Target, an oxidoreductase-like domain-containing protein from Gammaproteobacteria: MSRTPSAMQQLLTTIHTNIPFDQLDEARVCSGQCIGCPKKLLEYLEQEVQWWQQSLDAGEVPKLGDIEKLSRSSQKIYRVLQKNQIL

Starting nanobody: EVQLQASGGGLVQPGGSLRLSCAASGIPDSDDRLSWYRQAPGKQREVVATITSSGIERYQDSVEGRFTISRDMAKNTVYLQMNSLKPEDTAVYFCNAREKDHDSKKYWGQGTQVTVSS

A model of the two together, with the target as the first chain:
């Protein structure tokens, strides 16, 4: 029995808790004081989060590498958002 | 009223190509993501491709390299160019646009049947 669907779901929940995508639209994120590329990183992360949620809903079983990659990407993006005082 | 209109399906031989289109109108809080899904008989609907307003594309592994998603921002229309079609691509294809203010809701396009058979 694979635990990866549960682990991915927990990761997606954690990302939503720490990064409020609905409140971080383009107008708020890129008001002229951005360090790095937070707008594009947020779009990428939100797309990945939705992709995996839809995949889990369809019964797909993620690989351990998928979870590690998303965890790493989300942590990196979270730090960029903190540097830009968006969080 | 939200209207999602998928078209372009048909019967094609293996190795053939089809181009699907989906026009979206009436979305009051438009999502910046547009997506294609498919559903084969007796199976769950699965995501095939997505595209963001910045043009960031994501593909299911089984179609990457064969399918291309694109959008026309002026027409609020998304396309799916399907090349090198295989029998396993046979399904009803749907388009979707998510409303940001209603996270759990999905706006489904009318499906278009794609059948790949010799």
């Amino acid at each position: 029995m694979s635990r990866t669907p549960s682990a991915m779901q927990q990761l997606l929940t954690t990302i939503h808790t720490n990064i409020p995508f609905d409140q971080l639209d383009e107008a708020r994120v890129c008001s002229g004081q951005c360090i790095g590329c937070p707008k594009k990183l947020l779009e990428y992360l939100e797309q990945e989060v939705q992709w995996w949620q839809q995949s889990l809903d369809a019964g797909e079983v993620p690989k351990l590498g998928d979870i590690e990659k998303l965890s790493r990407s989300s942590q990196k993006i979270y730090r960029v958002l903190q540097k830009n005082q968006i969080l | 009223e939200v209207q999602l209109q998928a078209s372009g399906g048909g019967l094609v031989q293996p190795g053939g190509s089809l181009r699907l289109s989906c026009a979206a109108s009436g979305i009051p809080d438009s999502d910046d993501r547009l997506s294609w899904y498919r559903q084969a008989p007796g199976k769950q609907r699965e995501v095939v491709a997505t595209i963001t307003s910045s043009g960031i594309e994501r593909y299911q592994d089984s179609v990457e390299g064969r399918f291309t998603i694109s959008r026309d921002m002026a027409k609020n229309t998304v396309y799916l160019q399907m090349n090198s079609l295989k029998p396993e691509d046979t399904a009803v294809y749907f388009c979707n646009a998510r409303e940001k203010d209603h996270d759990s809701k999905k706006y489904w396009g009318q499906g278009t049947q794609v059948t790949v058979s010799s």

The site is a largely helical, acidic surface running from target Glu43 to Glu60, with Phe21, Asp22 and Asp25 alongside. The starting binder meets it through CDR1, CDR2 and framework residues, including Val47, Thr50 and Gln60 against target Trp51. Numbering is sequential along each chain, not an antibody scheme. All structures and binding outcomes here are predicted, and none is measured.

## Trial 1

I56H+R58M changes two CDR2 residues. Binder Ile56 rests on target Tyr44 and hydrogen-bonds through its backbone to Gln47. Binder Arg58 lies against target Gln47, Glu48 and Trp51, forming a salt bridge with Glu48.

The pair is predicted to weaken binding greatly, and the start remains the working design. No reliable pose emerges. Methionine cannot keep the salt bridge, a plausible cost, though His56 may also contribute.

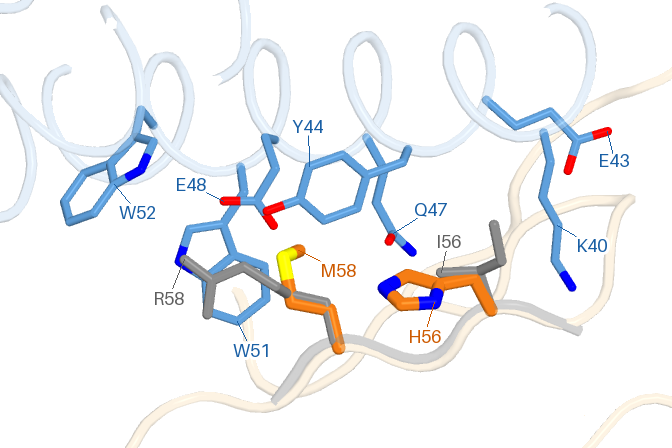
I56H+R58M overlaid on the earlier pose near target Tyr44, Glu48 and Trp51, with old side chains gray, new ones orange and target residues blue. Each close-up shows one of several predicted models, with close polar atoms joined by dashes; only those that persist from model to model count as bonds in the text.

## Trial 2

S53K+D103L replaces binder Ser53, which grazes target Glu43, and Asp103, which has no lasting contact.

Relative to the working design, the modelled association is about the same, so neither edit is kept. Binder Lys53 still only grazes target Glu43 and Leu103 stays free, although Thr52 now packs on Glu43. Added positive charge seems to offer little without a salt bridge.

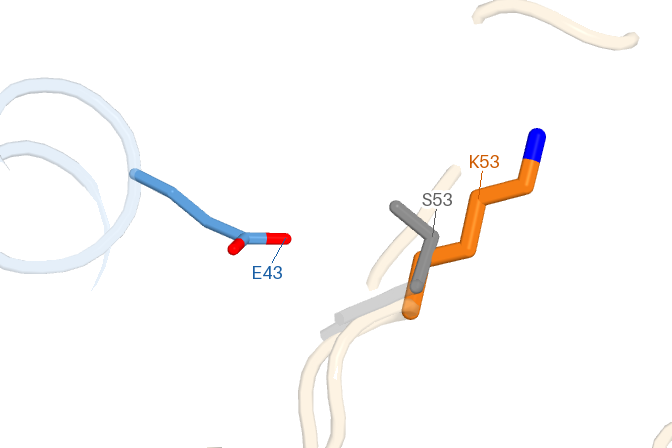
S53K beside target Glu43.

## Trial 3

S53G+K100R removes the binder's Ser53 side chain near target Glu43 and changes CDR3 Lys100, which brushes target Asp22.

The variant roughly keeps its predicted affinity and is set aside. Binder Gly53 loses contact, while Arg100 forms a salt bridge with target Glu26 and binder His102 hydrogen-bonds to target Asp22. These peripheral contacts bring no evident net gain.

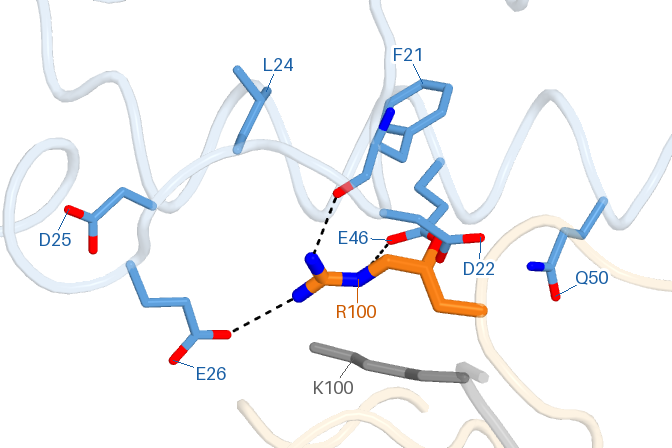
K100R near target Asp22, Asp25 and Glu26.

## Trial 4

R33W+I56V trims binder Ile56, on target Tyr44, and replaces CDR1 Arg33, which has a salt bridge to target Glu46 and a hydrogen bond to Gln50.

This boosts predicted binding, and the variant becomes the working design. Binder Trp33 spreads over target Glu43, Glu46, Gln47 and Gln50. Binder Val56 preserves the old contacts, and Ser54 gains contacts with target Lys40 and Glu43. A broad ring covering the nonpolar stems of polar side chains may outweigh the lost salt bridge, but the two edits are not separated.

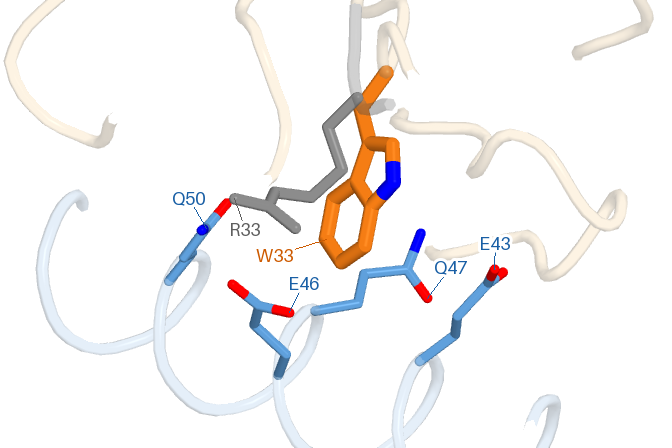
R33W against target Glu43, Glu46, Gln47 and Gln50.

## Trial 5

I51Y+R58M enlarges binder Ile51, in marginal contact with target Gln47, and replaces Arg58, the partner of target Glu48.

The edits weaken predicted binding sharply and are dropped. The complex has no dependable pose. R58M is shared with trial 1, which casts suspicion on the loss of arginine without clearing Tyr51.

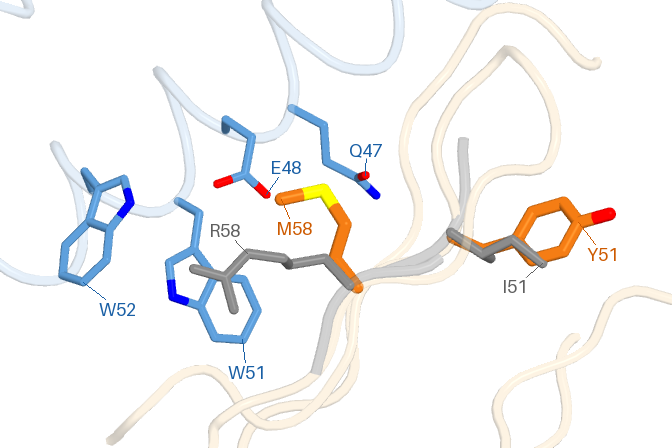
I51Y+R58M overlaid on the earlier pose near target Gln47, Glu48 and Trp51.

## Trial 6

K100R+D101R alters CDR3, where binder Lys100 now grazes target Glu46 and Asp101 makes no steady contact.

Relative to the working design, the computed association strengthens, and both edits carry forward. Binder Arg100 forms a salt bridge with target Glu46 and hydrogen-bonds to the Phe21 backbone, while binder Arg101 just reaches target Asp25. K100R brought no gain in trial 3, so Trp33 may have freed target Glu46 for it. Removing an acid near an acidic surface could also help.

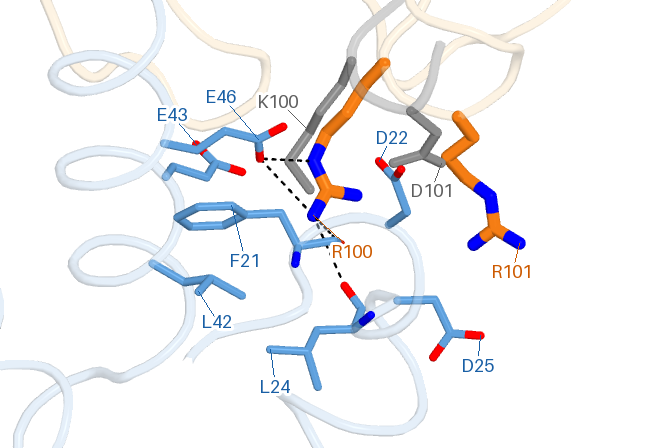
K100R+D101R near target Phe21, Asp25 and Glu46.

## Trial 7

T52H+R58F puts rings in place of binder Thr52, which hydrogen-bonds to target Glu43 and packs on Glu43 and Gln47, and Arg58, which spans target Glu48 and Trp51.

The variant loses much of its predicted affinity and is discarded. No convincing pose is found. Phenylalanine might suit target Trp51 but offers Glu48 no charge, and histidine may crowd the helix.

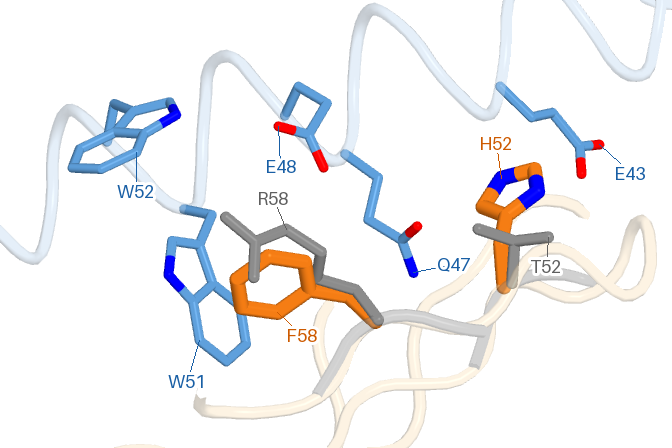
T52H+R58F overlaid on the earlier pose near target Glu43, Glu48 and Trp51.

## Trial 8

T52S+R100H shortens binder Thr52, on target Glu43 and Gln47, and replaces Arg100, which holds target Glu46 and the Phe21 backbone.

The effect is a large drop in modelled binding, so the working design stands. Binder Ser52 keeps the hydrogen bond to target Glu43 but loses the packing. Binder His100 makes only a hydrogen bond to target Glu46, and binder Asp31 approaches the like-charged target Glu26. Losing arginine's reach and charge is a likely contributor.

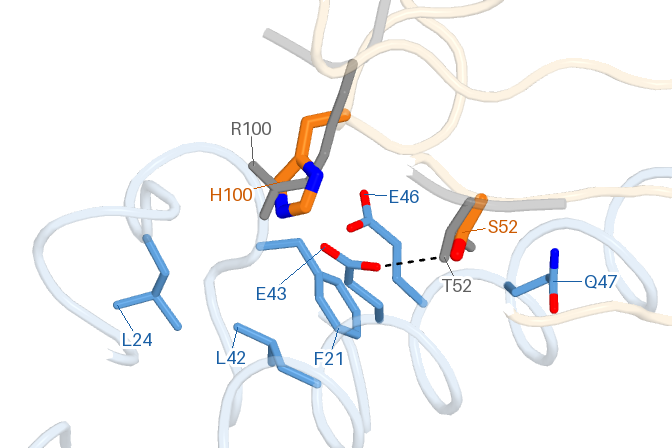
T52S+R100H near target Phe21, Glu43 and Glu46.

## Trial 9

R58Y+R101Y replaces two binder arginines: Arg58, paired with target Glu48, and Arg101, at the fringe of target Asp25.

Together they are predicted to weaken binding severely, and neither is retained. The pose is too uncertain to read. Both remove positive charge, but the far more extensive contacts of Arg58 make its loss the likelier cause.

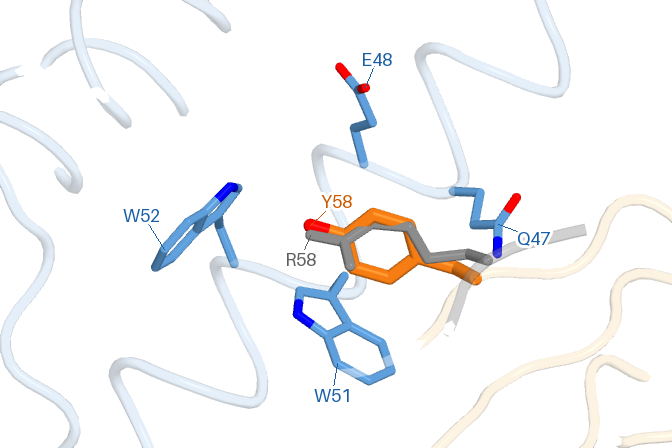
R58Y near target Gln47, Glu48 and Trp51.

## Trial 10

R98S+R101N changes binder Arg98, which leans on target Gln50, and Arg101, lightly touching target Asp25.

Compared with the working design, the predicted association hardly changes, and the edits are left behind. Binder Ser98 loses contact, while Asn101 packs on target Phe21 and Glu46 and hydrogen-bonds to both. Gains and losses may cancel, and neither arginine appears essential in this pose.

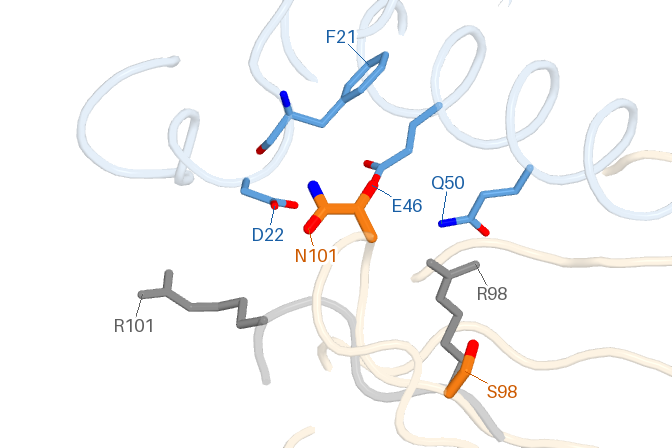
R98S+R101N near target Phe21, Glu46 and Gln50, with the old binder laid onto the new pose.

## Trial 11

T52N+R100Q puts amides at binder Thr52, bonded to target Glu43, and Arg100, bonded to target Glu46 and Phe21.

The variant loses predicted affinity and is not adopted. The pose shifts, with binder Asn52 hydrogen-bonding to target Gln47 and binder Trp33 leaving target Glu43. Binder Gln100 keeps a hydrogen bond to target Glu46, but a neutral donor probably substitutes poorly for the salt bridge.

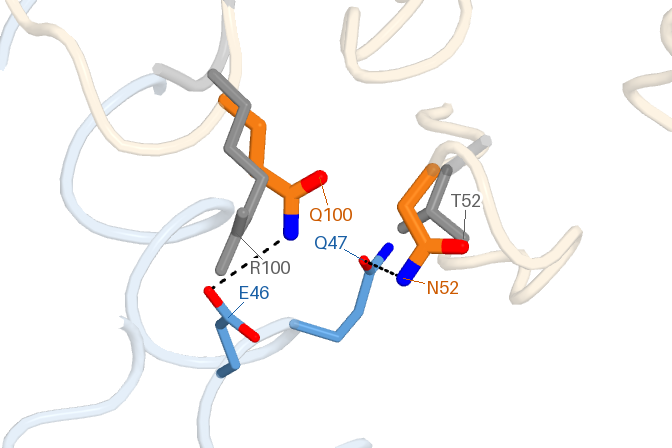
T52N+R100Q near target Glu46 and Gln47, with the old binder laid onto the new pose.

## Trial 12

T52I+S54D changes binder Thr52 and Ser54, both hydrogen-bonded to target Glu43, with Ser54 also resting on target Lys40.

This greatly reduces computed binding, leaving the working design in place. No trustworthy pose results. Both hydroxyls are gone, and binder Asp54 would bring a negative charge beside target Glu43, a likely source of repulsion.

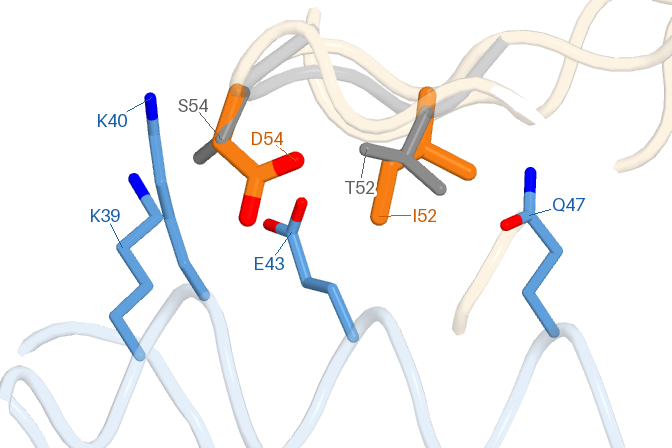
T52I+S54D overlaid on the earlier pose near target Lys40, Glu43 and Gln47.

## Trial 13

V56S+R98Y replaces binder Val56, packed against target Lys40 and Tyr44, and Arg98, against target Gln50.

These edits weaken predicted binding and are not kept. Binder Ser56 adds a hydrogen bond to target Gln47 but gives up the packing, and binder Tyr98 hydrogen-bonds to target Glu46 and Gln50. Meanwhile binder Ser54 leaves target Lys40 and binder Arg100 releases the target Phe21 backbone. The new bonds apparently fail to repay these losses.

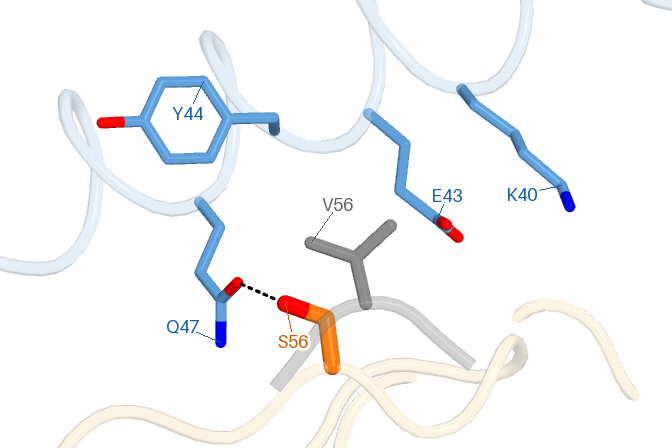
V56S near target Lys40, Tyr44 and Gln47.

## Trial 14

E57D+R58Y shortens binder Glu57, which skims target Gln47, and replaces Arg58 over target Glu48 and Trp51.

Relative to the working design, the modelled association is far weaker, and the pair is dropped. Again no pose is credible. With so conservative a partner edit, the case for arginine at binder position 58 grows.

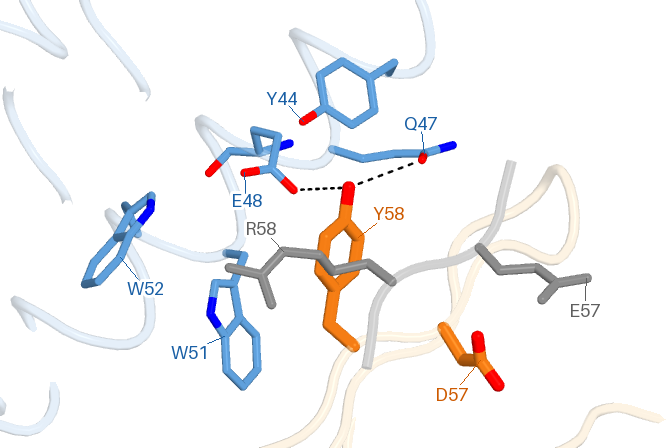
E57D+R58Y near target Gln47, Glu48 and Trp51.

## Trial 15

T52E+S54V replaces binder Thr52 and Ser54, the two hydroxyl residues facing target Glu43.

The variant suffers a large loss of predicted affinity and is discarded. Its placement cannot be resolved. Binder Glu52 would confront target Glu43 with a like charge, and valine has no side-chain hydrogen bond to offer, so either could be responsible.

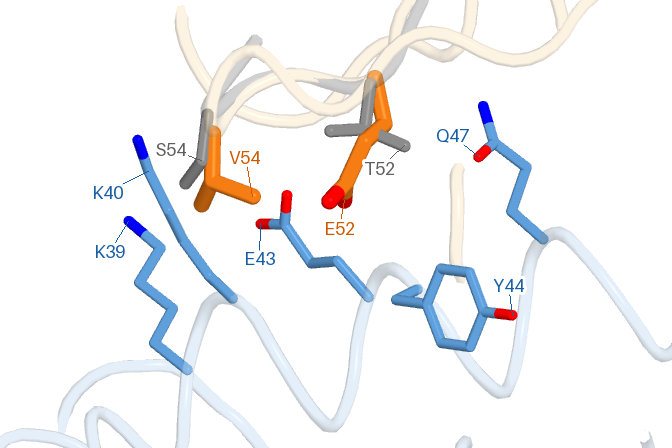
T52E+S54V overlaid on the earlier pose near target Lys40, Glu43 and Gln47.

## Trial 16

T52K+R100V adds a charge at binder Thr52, on target Glu43 and Gln47, and removes one at Arg100, the partner of target Glu46.

The result is reduced binding in the prediction, and the working design stays. In a shifted pose, binder Lys52 takes over the salt bridge to target Glu46, but binder Asp32 also nears that acid and Val100 makes no stable contact. Relocating the charge does not seem to make up for Arg100.

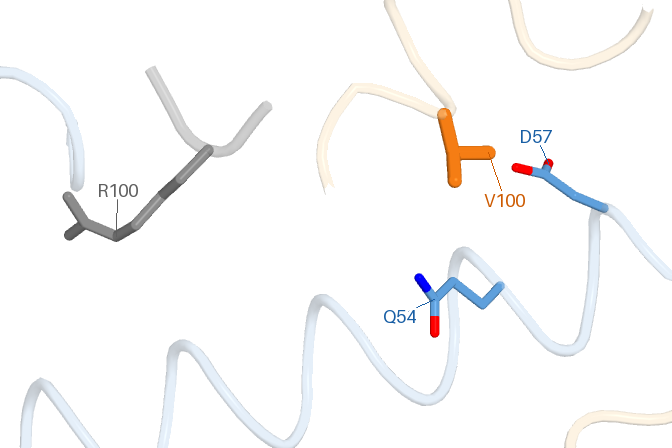
R100V with target Gln54 and Asp57, with the old binder laid onto the new pose.

## Trial 17

V56G+R101G strips the side chains from binder Val56, on target Lys40 and Tyr44, and Arg101, near target Asp25.

The edits are predicted to weaken binding and are set aside. The pose moves, and binder Gly56 and Gly101 make only backbone hydrogen bonds, to target Gln47 and Gln50 respectively. Binder Thr50 loses its bond to target Gln47. Lost packing or looser loops could contribute, but the contacts do not single out either edit.

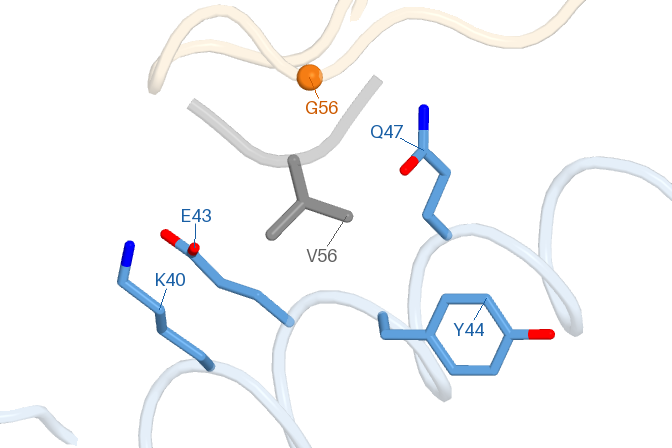
V56G near target Lys40, Tyr44 and Gln47.

## Trial 18

T52S+V56G shrinks binder Thr52, on target Glu43 and Gln47, together with Val56, on target Lys40 and Tyr44.

Relative to the working design, the predicted association strengthens, and both edits are kept. Binder Ser52 and Gly56 merely graze target Gln47 as the pose shifts. Binder Ser35 gains a hydrogen bond to target Gln54, binder Tyr37 packs on target Ala58, and binder Asp31 escapes the like charge of target Glu43.

Each edit was part of a losing pair earlier, so context matters. A slimmer CDR2 may let the binder reseat while retaining both Arg100 and Arg101. Trial 11 gains the same contacts yet fares worse, so they cannot be the whole explanation.

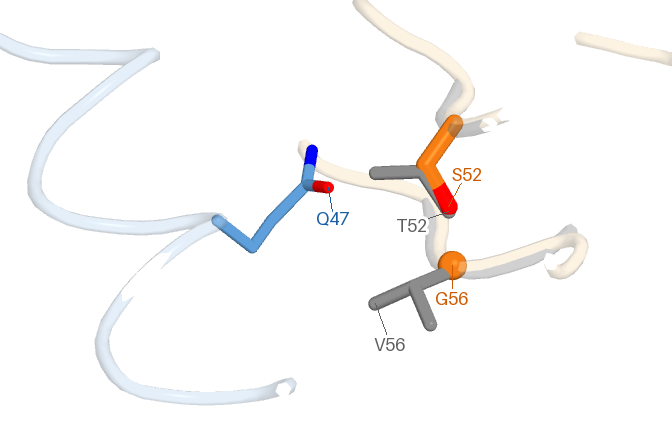
T52S+V56G near target Gln47, with the old binder laid onto the new pose.

## The final design

The best design overall carries R33W+T52S+V56G+K100R+D101R: EVQLQASGGGLVQPGGSLRLSCAASGIPDSDDWLSWYRQAPGKQREVVATISSSGGERYQDSVEGRFTISRDMAKNTVYLQMNSLKPEDTAVYFCNARERRHDSKKYWGQGTQVTVSS

Its predicted binding is far better than that of the start, though the interface is modelled with only moderate confidence.

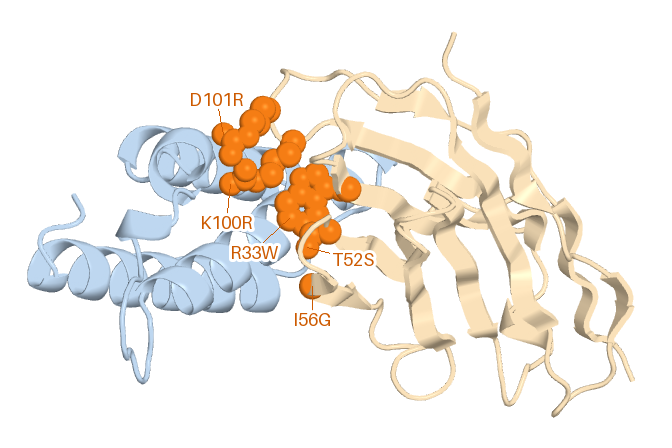
The final complex, with the target pale blue, the binder pale orange and the side chains that differ from the start as orange spheres.

## What the target wants

The predictions favor two binder arginines. Arg58 pairs with target Glu48 and packs on Gln47 and Trp51. Arg100 ends up bridging target Asp25 and Glu46 while bonding to the Phe21 backbone. Every variant replacing either fares worse, though always alongside a second edit.

They also favor a broad aromatic side chain at binder position 33, over target Glu46, Gln47 and Gln50. Binder Val47, Thr50 and Gln60 cover target Trp51, Ser35 and Thr50 hydrogen-bond to target Gln54, and Arg98 and Lys106 pair with target Asp57. Arg98 is dispensable only in the earlier pose tested, and the others here are never edited.

Small residues suit binder positions 52 and 56, with serine and glycine favored as a pair, while position 101 tolerates arginine or asparagine. The predictions argue against larger side chains at 52, acids at 52 or 54 near target Glu43, and neutral replacements at 58 or 100. Positive charge appears most useful where it reaches a specific target acid within the main interface.